The target is glutaredoxin from Bacillaceae.

Target sequence: MEVIVFSAKSCGFCHQQSEFLKRNGVEFIEKDVMADKTVFQEFQSLGGTGTPFTIVKRDGAIASKITGFNKDKLVQDLGIEELNG

Starting minibinder sequence: DNNKVVEMETTKVEKDGETIDFMILYYKNGTAKVYGFRSPDGELMLLATLKNADKDAARKLIKKFIKKFLQ

Predicted starting complex, target first:
């Protein structure tokens, strides 16, 4: 399972999501859409319209695309257990 | 057949404590797209699409957008 987050250095919601994922023990690869034309092209070709934009891959195939810092979607698609019952 | 990005130019502008990144993307098919990327919400805004654009035309357009945002 791979988690890729398209982000930008000036993006406040990207920093909030990064902290949320780290706090919950989620490993991810961060790609800066402003630093490299190849990264930006990948971001757009996947349907990116703003940051953060999160891609979840399983066995090399895209399993989920999450636009914005959507905590509920991240919990659901990444299998995060915040509550212990 | 694919619309591949062959070059990217970026410019950063600050106004009233906010940062706006402007980008020009040059595509293999001769298209140029001008974007604004506004902080802190990270929304990407397509400002213009130029067909058969050269760099001078795209750069002049971005200067106009920068002037408008600085007003």
């Amino acid at each position: 399972m791979e988690v890729i987050v398209f982000s930008a250095k000036s993006c406040g919601f990207c920093h909030q999501q990064s902290e949320f994922l780290k706090r919950n023990g989620v490993e991810f690869i961060e790609k800066d859409v402003m630093a490299d034309k190849t990264v930006f092209q990948e971001f757009q070709s996947l349907g990116g319209t703003g940051t953060p934009f999160t891609i979840v891959k399983r066995d090399g195939a895209i399993a989920s695309k999450i636009t914005g810092f959507n905590k509920d979607k991240l919990v659901q698609d990444l299998g995060i257990e915040e509550l212990n019952g | 057949d694919n619309n591949k990005v062959v070059e990217m130019e970026t410019t950063k502008v600050e106004k009233d404590g906010e940062t706006i990144d402007f980008m020009i993307l040059y595509y293999k098919n001769g298209t140029a797209k001008v974007y604004g990327f506004r902080s802190p919400d990270g929304e990407l805004m397509l400002l213009a699409t130029l067909k058969n654009a050269d760099k001078d035309a795209a750069r002049k357009l971005i200067k106009k957008f920068i002037k408008k945002f600085l007003q």

All structures and binding outcomes here were computed rather than measured.

The binder bearing V5A+D21E+L44P was predicted to engage the target far less tightly than the starting design, which remained the baseline. No reliable pose emerged. Binder Val5 had rested on target Lys37 and Gln41, and binder Asp21 on target Met34. Binder Leu44 had formed a backbone hydrogen bond with target Thr49. Proline lacks an amide hydrogen and suits strands poorly, making L44P a likely suspect.

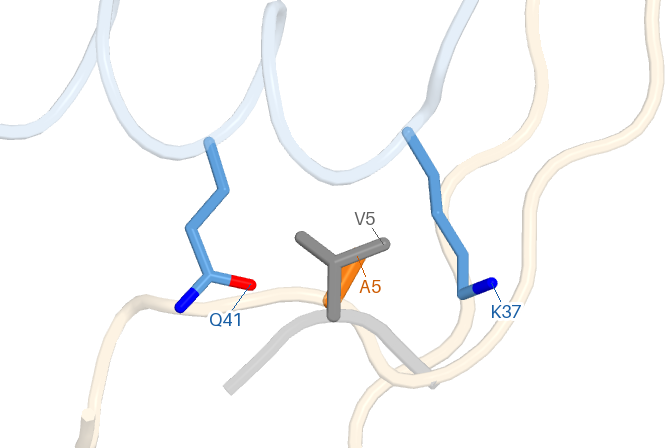
V5A overlaid on the baseline pose, with the old side chain gray, the new one orange and target Lys37 and Gln41 blue. Throughout, dashed lines are the polar contacts of just the one model drawn; the text goes by what most predictions agree on, which may be fewer bonds.

Variant T10V+R38N+A48E showed a gain in predicted affinity and became the baseline. Binder Val10 only grazed target Met34, where threonine had packed, and the other mutated positions made no lasting contact. Elsewhere, binder Met8 reached target Phe40, and the binder's backbone gained hydrogen bonds to target Lys37 and Gln44, although other contacts were lost. The gain could not be traced to one mutation.

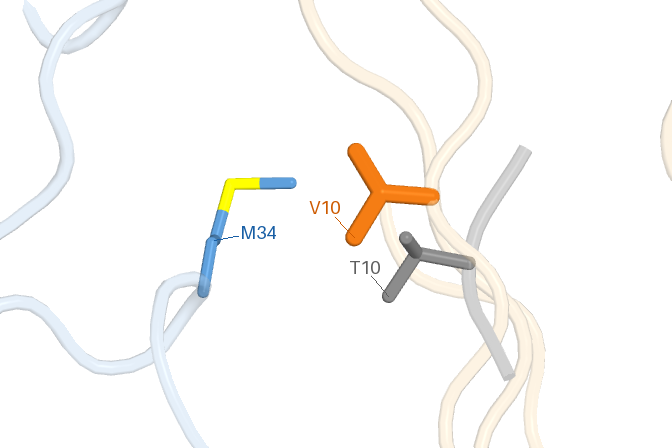
T10V beside target Met34.

The modelled interface after F22M+D41A+L44I was plausibly less stable. Binder Leu44 had lain against target Met34 and Thr51, whereas isoleucine met target Phe43 and Gly50, its backbone bond moving from Thr51 to Thr49. Binder Asp21 also lost its bond to target Ser10. Binder positions 22 and 41 had been marginal contacts, so the shifted strand may explain the loss.

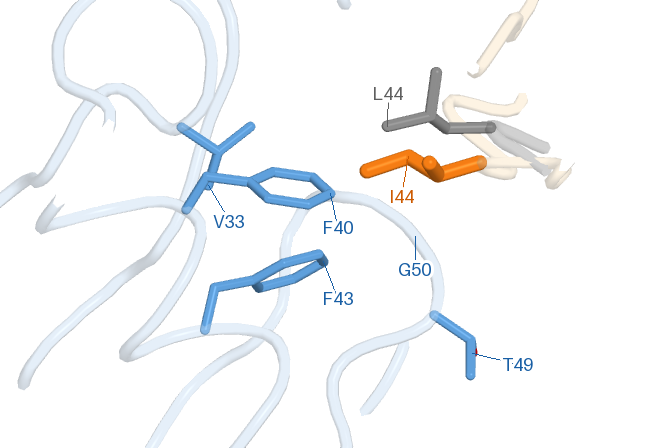
L44I in the variant's pose, among target Val33, Phe40, Phe43, Thr49 and Gly50.

With E7W+G42Q+L46H, the binder was expected to bind far less readily, and its placement was uncertain. Binder Glu7 had merely brushed target Lys37, and binder Leu46 had no stable contact. Binder Gly42, however, had bonded backbone to backbone with target Gly12, a close approach that a side chain could hinder.

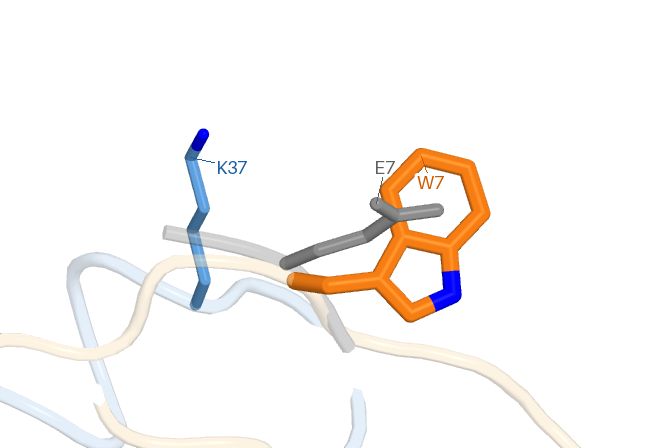
E7W overlaid on the baseline pose beside target Lys37.

The binder carrying N3D+L25R+E43A held the target far less tightly in the prediction, with no dependable pose. Binder Asn3 had bonded through its backbone to target Gln44, and binder Glu43 had been peripheral. Binder Leu25 had covered target Phe40, and placing a charge in that nonpolar contact was probably costly.

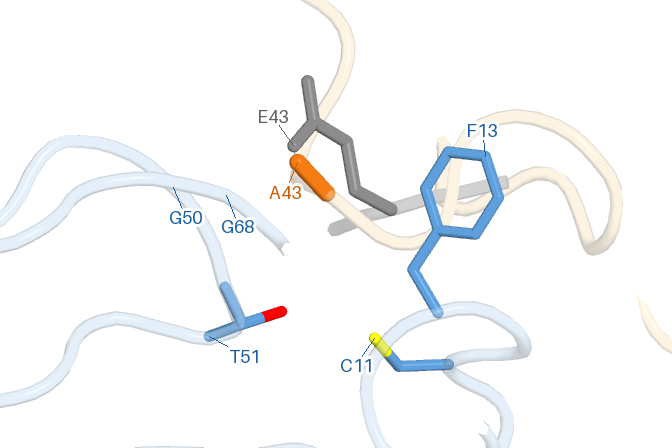
E43A near target Cys11, Phe13, Gly50 and Thr51.

Variant N3R+T19K+G42M brought a large loss in computed affinity and could not be placed reliably. Binder Asn3 had contributed through its backbone, and binder Thr19 had only skimmed target Ser10. Suspicion again fell on replacing binder Gly42, where the two main chains met.

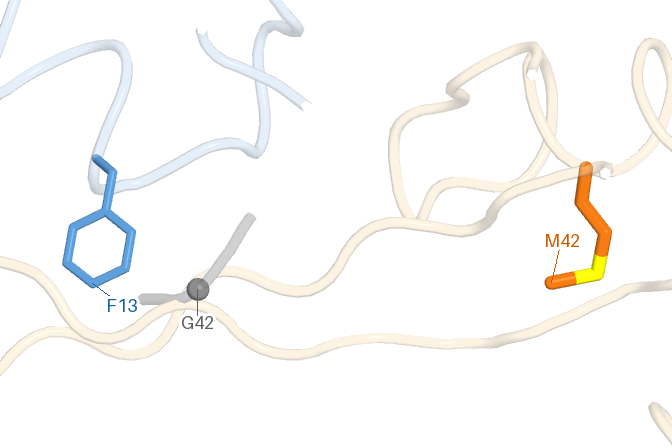
G42M overlaid on the baseline pose beside target Phe13.

After V5S+G42W+E43M, the interface was predicted to be far less stable, and no clear arrangement emerged. Serine could in principle have kept the backbone bond from binder Val5 to target Gln41. A bulky indole in place of binder Gly42 seemed harder to accommodate.

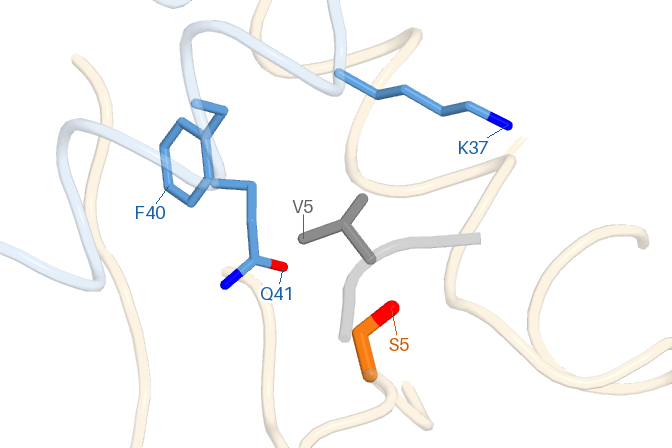
V5S overlaid on the baseline pose near target Lys37, Phe40 and Gln41.

Given F22I+L25S+G42Y, the binder was expected to bind less readily. Binder Tyr42 lightly touched target Ser10, Cys11 and Gly12 but lacked glycine's backbone bond, so a large residue here could leave a pose intact, apparently at a price. Binder Ser25 still met target Phe40, though with less nonpolar surface to offer, and binder position 22 lost its faint contact with target Met34.

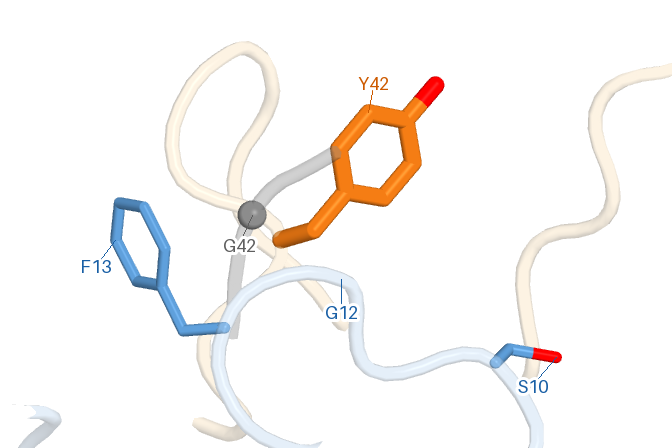
G42Y beside target Ser10, Gly12 and Phe13.

The binder bearing K4R+E43Y+L44M was modelled as engaging the target less tightly than the baseline. Binder Arg4 and Tyr43 made only glancing contacts. Binder Met44 left target Met34 and Thr51 for Phe40, Phe43 and Thr49, while binder Asp21 lost its bond to target Ser10. The resemblance to the isoleucine variant suggested that leucine's shape helped seat this strand.

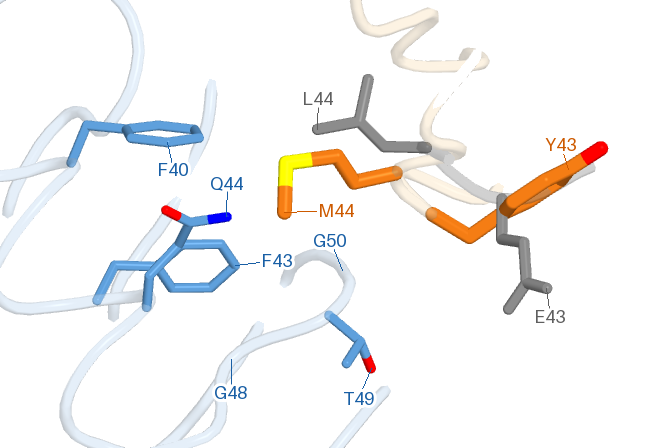
L44M and E43Y in the variant's pose, near target Phe40, Phe43, Thr49 and Gly50.

For V6A+D41E+G42E, the calculation gave a large loss in affinity and no trustworthy pose. Binder Val6 and Gly42 had made backbone bonds to target Lys37 and Gly12, respectively. Alanine favors strands less than valine does, and glutamate adds bulk and charge where glycine had neither, so both attachments may have suffered.

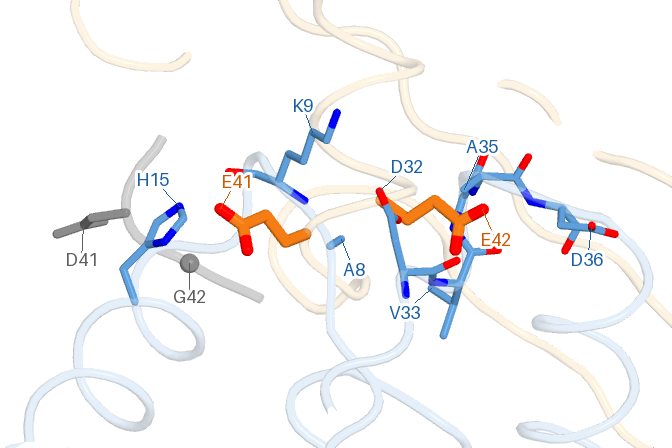
G42E and D41E overlaid on the baseline pose, with target residues including Lys9, His15, Asp32 and Met34.

The predicted interface after D21F+E43S+L44E was far less stable, without a settled geometry. Binder Asp21 had bonded to target Ser10 and, like binder Leu44, packed against target Met34. Putting a ring at the polar site and a carboxylate at the nonpolar one plausibly mismatched both.

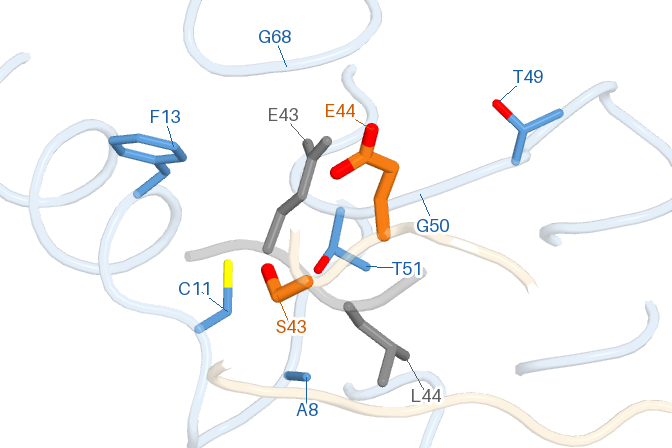
L44E and E43S overlaid on the baseline pose near target Cys11, Phe13, Thr49 and Thr51.

With E7I+D41Q+G42H, the binder was predicted to bind far less readily and found no convincing pose. Binder Glu7 and Asp41 had scarcely reached the target, so disruption of the backbone bond between binder Gly42 and target Gly12 was the simplest reading.

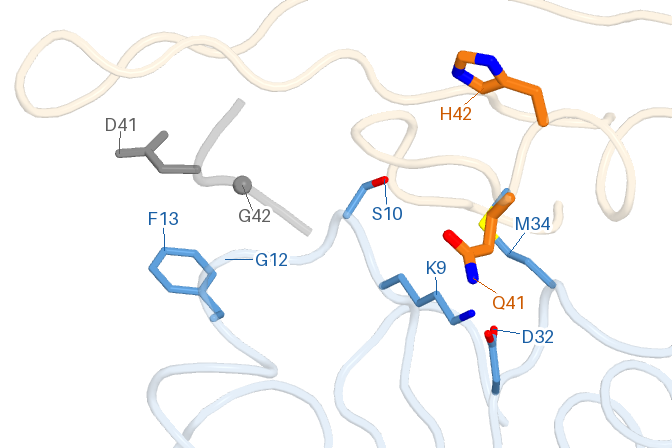
G42H and D41Q overlaid on the baseline pose near target Ser10, Gly12 and Phe13.

The binder bearing D1S+D21E+D41T was predicted to engage the target more tightly and became the baseline. Binder Glu21 hydrogen-bonded to target Ser10 through side chains, replacing a bond involving backbone, and still lay against target Met34. Binder Thr41 packed against target Phe13, which aspartate had only grazed, while binder Ser1 made no lasting contact. Glutamate's reach and threonine's uncharged, methyl-bearing side chain may both have helped. D21E had also appeared alongside L44P, which suggested that it had not caused that earlier loss.

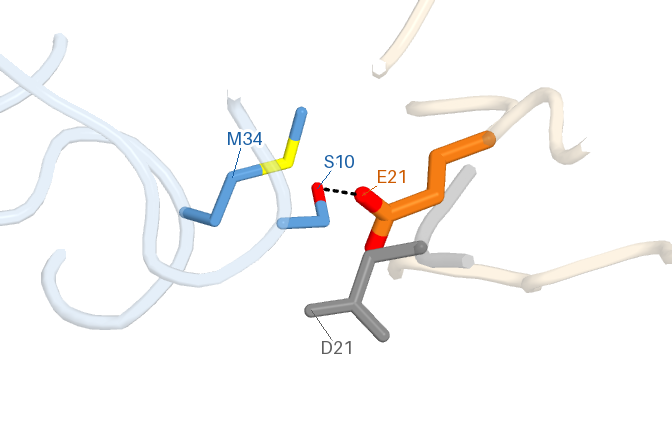
D21E beside target Ser10 and Met34.

Variant E21D+Y35F+P40K showed a loss in predicted affinity, and each mutation removed a hydrogen bond. The shorter binder Asp21 hardly reached target Ser10. Binder Phe35 lay against target Phe40 but lacked the hydroxyl for target Gln44. Binder Lys40 lost the backbone bond that proline had made with target Phe13, and neighboring binder Thr41 no longer packed there, perhaps because the loop had loosened.

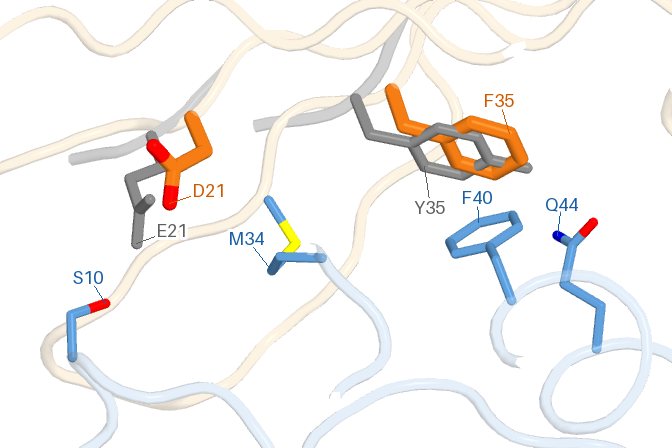
E21D and Y35F with target Ser10, Met34, Phe40 and Gln44.

The interface after V5R+M8E+M23G was computed to be far less stable, with no credible pose. Binder Met8 and Met23 had both covered target Met34 and Phe40, while binder Val5 rested on target Gln41. Exchanging one methionine for a charged residue and the other for glycine probably dismantled the nonpolar center of the interface.

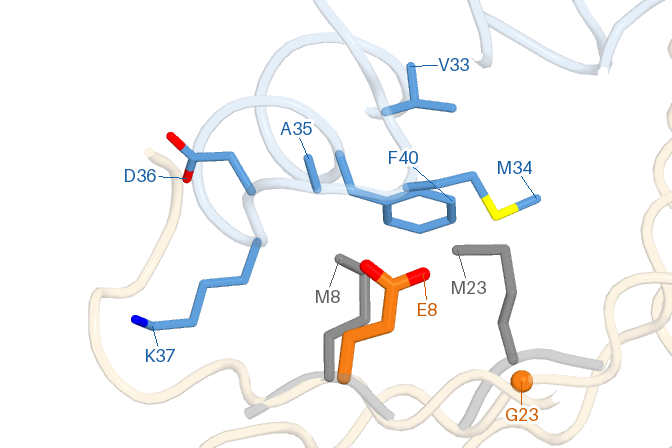
M8E and M23G overlaid on the baseline pose near target Met34, Asp36, Lys37 and Phe40.

Carrying E21Q+G42S+L44V, the binder was expected to bind far less readily, and its position was unresolved. In this baseline, binder Glu21 bonded to target Ser10, binder Gly42 paired with the backbone of target Thr51, and binder Leu44 lay on target Phe40. Even modest changes at these sites were poorly tolerated together, though their shares could not be separated.

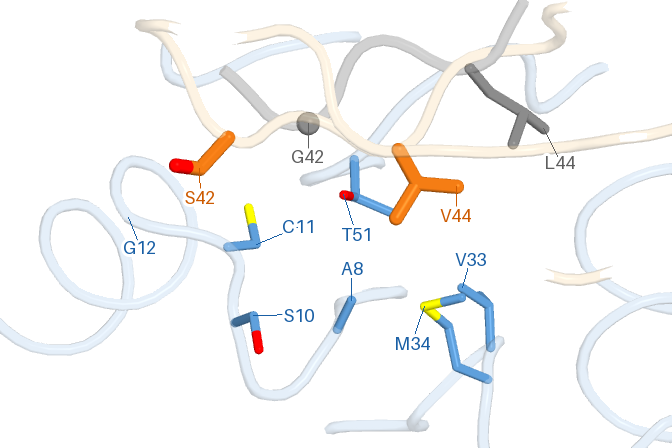
L44V and G42S near target Cys11, Gly12, Met34 and Thr51.

The binder bearing K4Y+M8F+Y27H engaged the target far less tightly in the model. Binder Phe8 kept methionine's partners and binder Tyr4 stayed peripheral, but binder His27 lost tyrosine's hydrogen bond to target Gln44. Binder Val10 also stopped packing against target Met34, and binder Pro40 lost its bond to target Phe13. Histidine's shorter reach, or a rigid ring replacing a pliable methionine, could have been responsible.

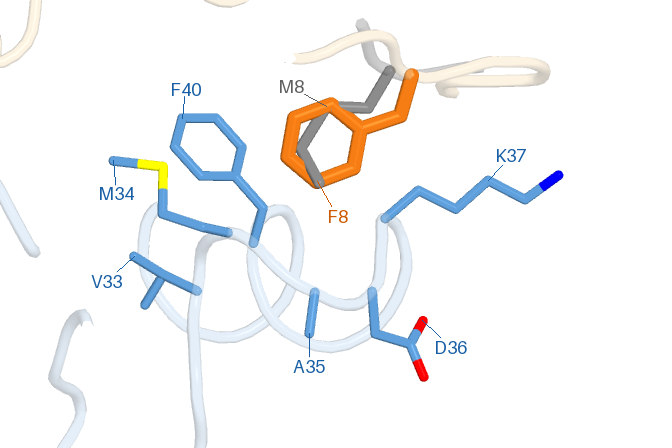
M8F among target Met34, Asp36, Lys37 and Phe40.

Variant L25V+S39P+F65Y gave a gain in computed affinity and became the baseline. Binder Pro39 gave up serine's hydrogen bond to target Ser10 but kept the packing there and the backbone bond to target Gly12. Proline may have stiffened the loop in a shape suited to binding. Binder Val25 preserved a nonpolar contact with target Phe40, binder Tyr65 had no steady contact, and binder Val6 regained its backbone bond to target Lys37. No mutation was tested alone.

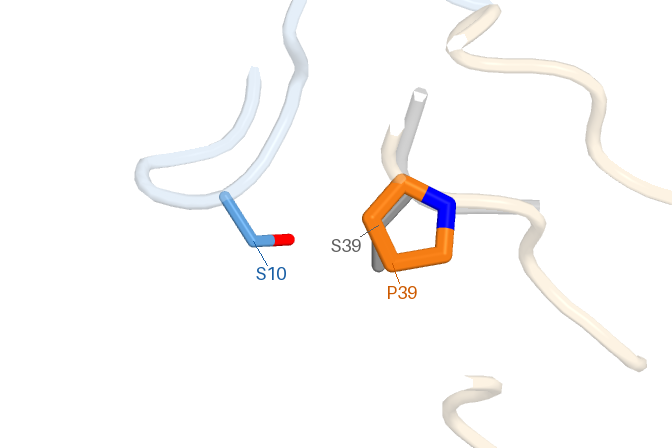
S39P beside target Ser10.

The modelled interface after K4E+E43I+A57E was plausibly about as stable as before, and the baseline was kept. Binder Glu4 brushed target Gln41 as lysine had, and binder positions 43 and 57 had no steady partners before or after. A backbone hydrogen bond from binder Gly42 to target Thr51 was lost without evident cost.

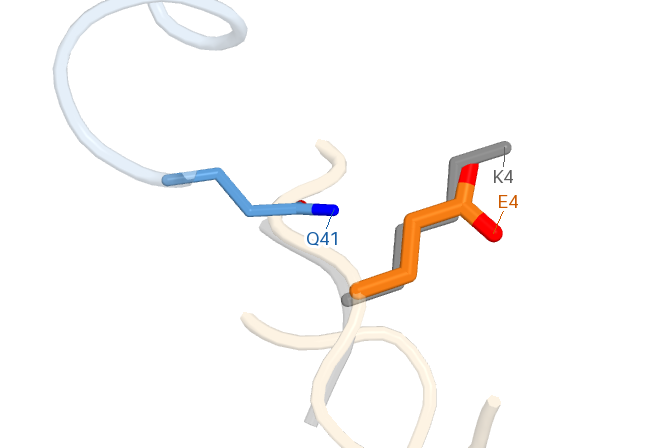
K4E beside target Gln41.

The best design therefore combined T10V+R38N+A48E, D1S+D21E+D41T and L25V+S39P+F65Y. It was predicted to bind far better than the starting design, with a confidently modelled interface.

Final sequence: SNNKVVEMEVTKVEKDGETIEFMIVYYKNGTAKVYGFNPPTGELMLLETLKNADKDAARKLIKKYIKKFLQ

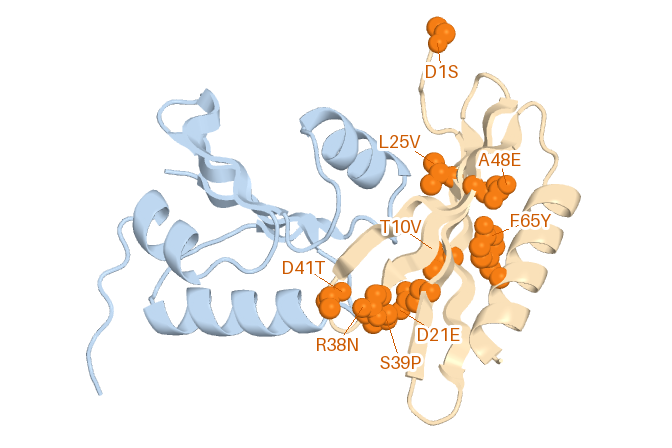
The final complex, with the target pale blue, the binder pale orange and side chains that differ from the start as orange spheres.

The predictions favored a nonpolar sheet face over target Met34 and Phe40, built from flexible methionines at binder positions 8 and 23, valines at 10 and 25, Phe37 and Leu44. Around it they favored polar groups with sufficient reach: binder Glu21 for target Ser10, and binder Tyr27 and Tyr35 for target Gln44. Binder Val5 and Val6 added backbone bonds to target Gln41 and Lys37. Against target Ser10 to Phe13, the preferred binder loop was the uncharged Pro39, Pro40 and Thr41, followed by Gly42 pairing with the backbone of target Thr51.

The predictions disfavored every replacement tried for binder Gly42 or Leu44, charge at binder positions 8 and 25, and loss of the tyrosine hydrogen bonds, while binder positions 4, 43 and 57 appeared more permissive. Because mutations always came in groups, each of these preferences remains an inference.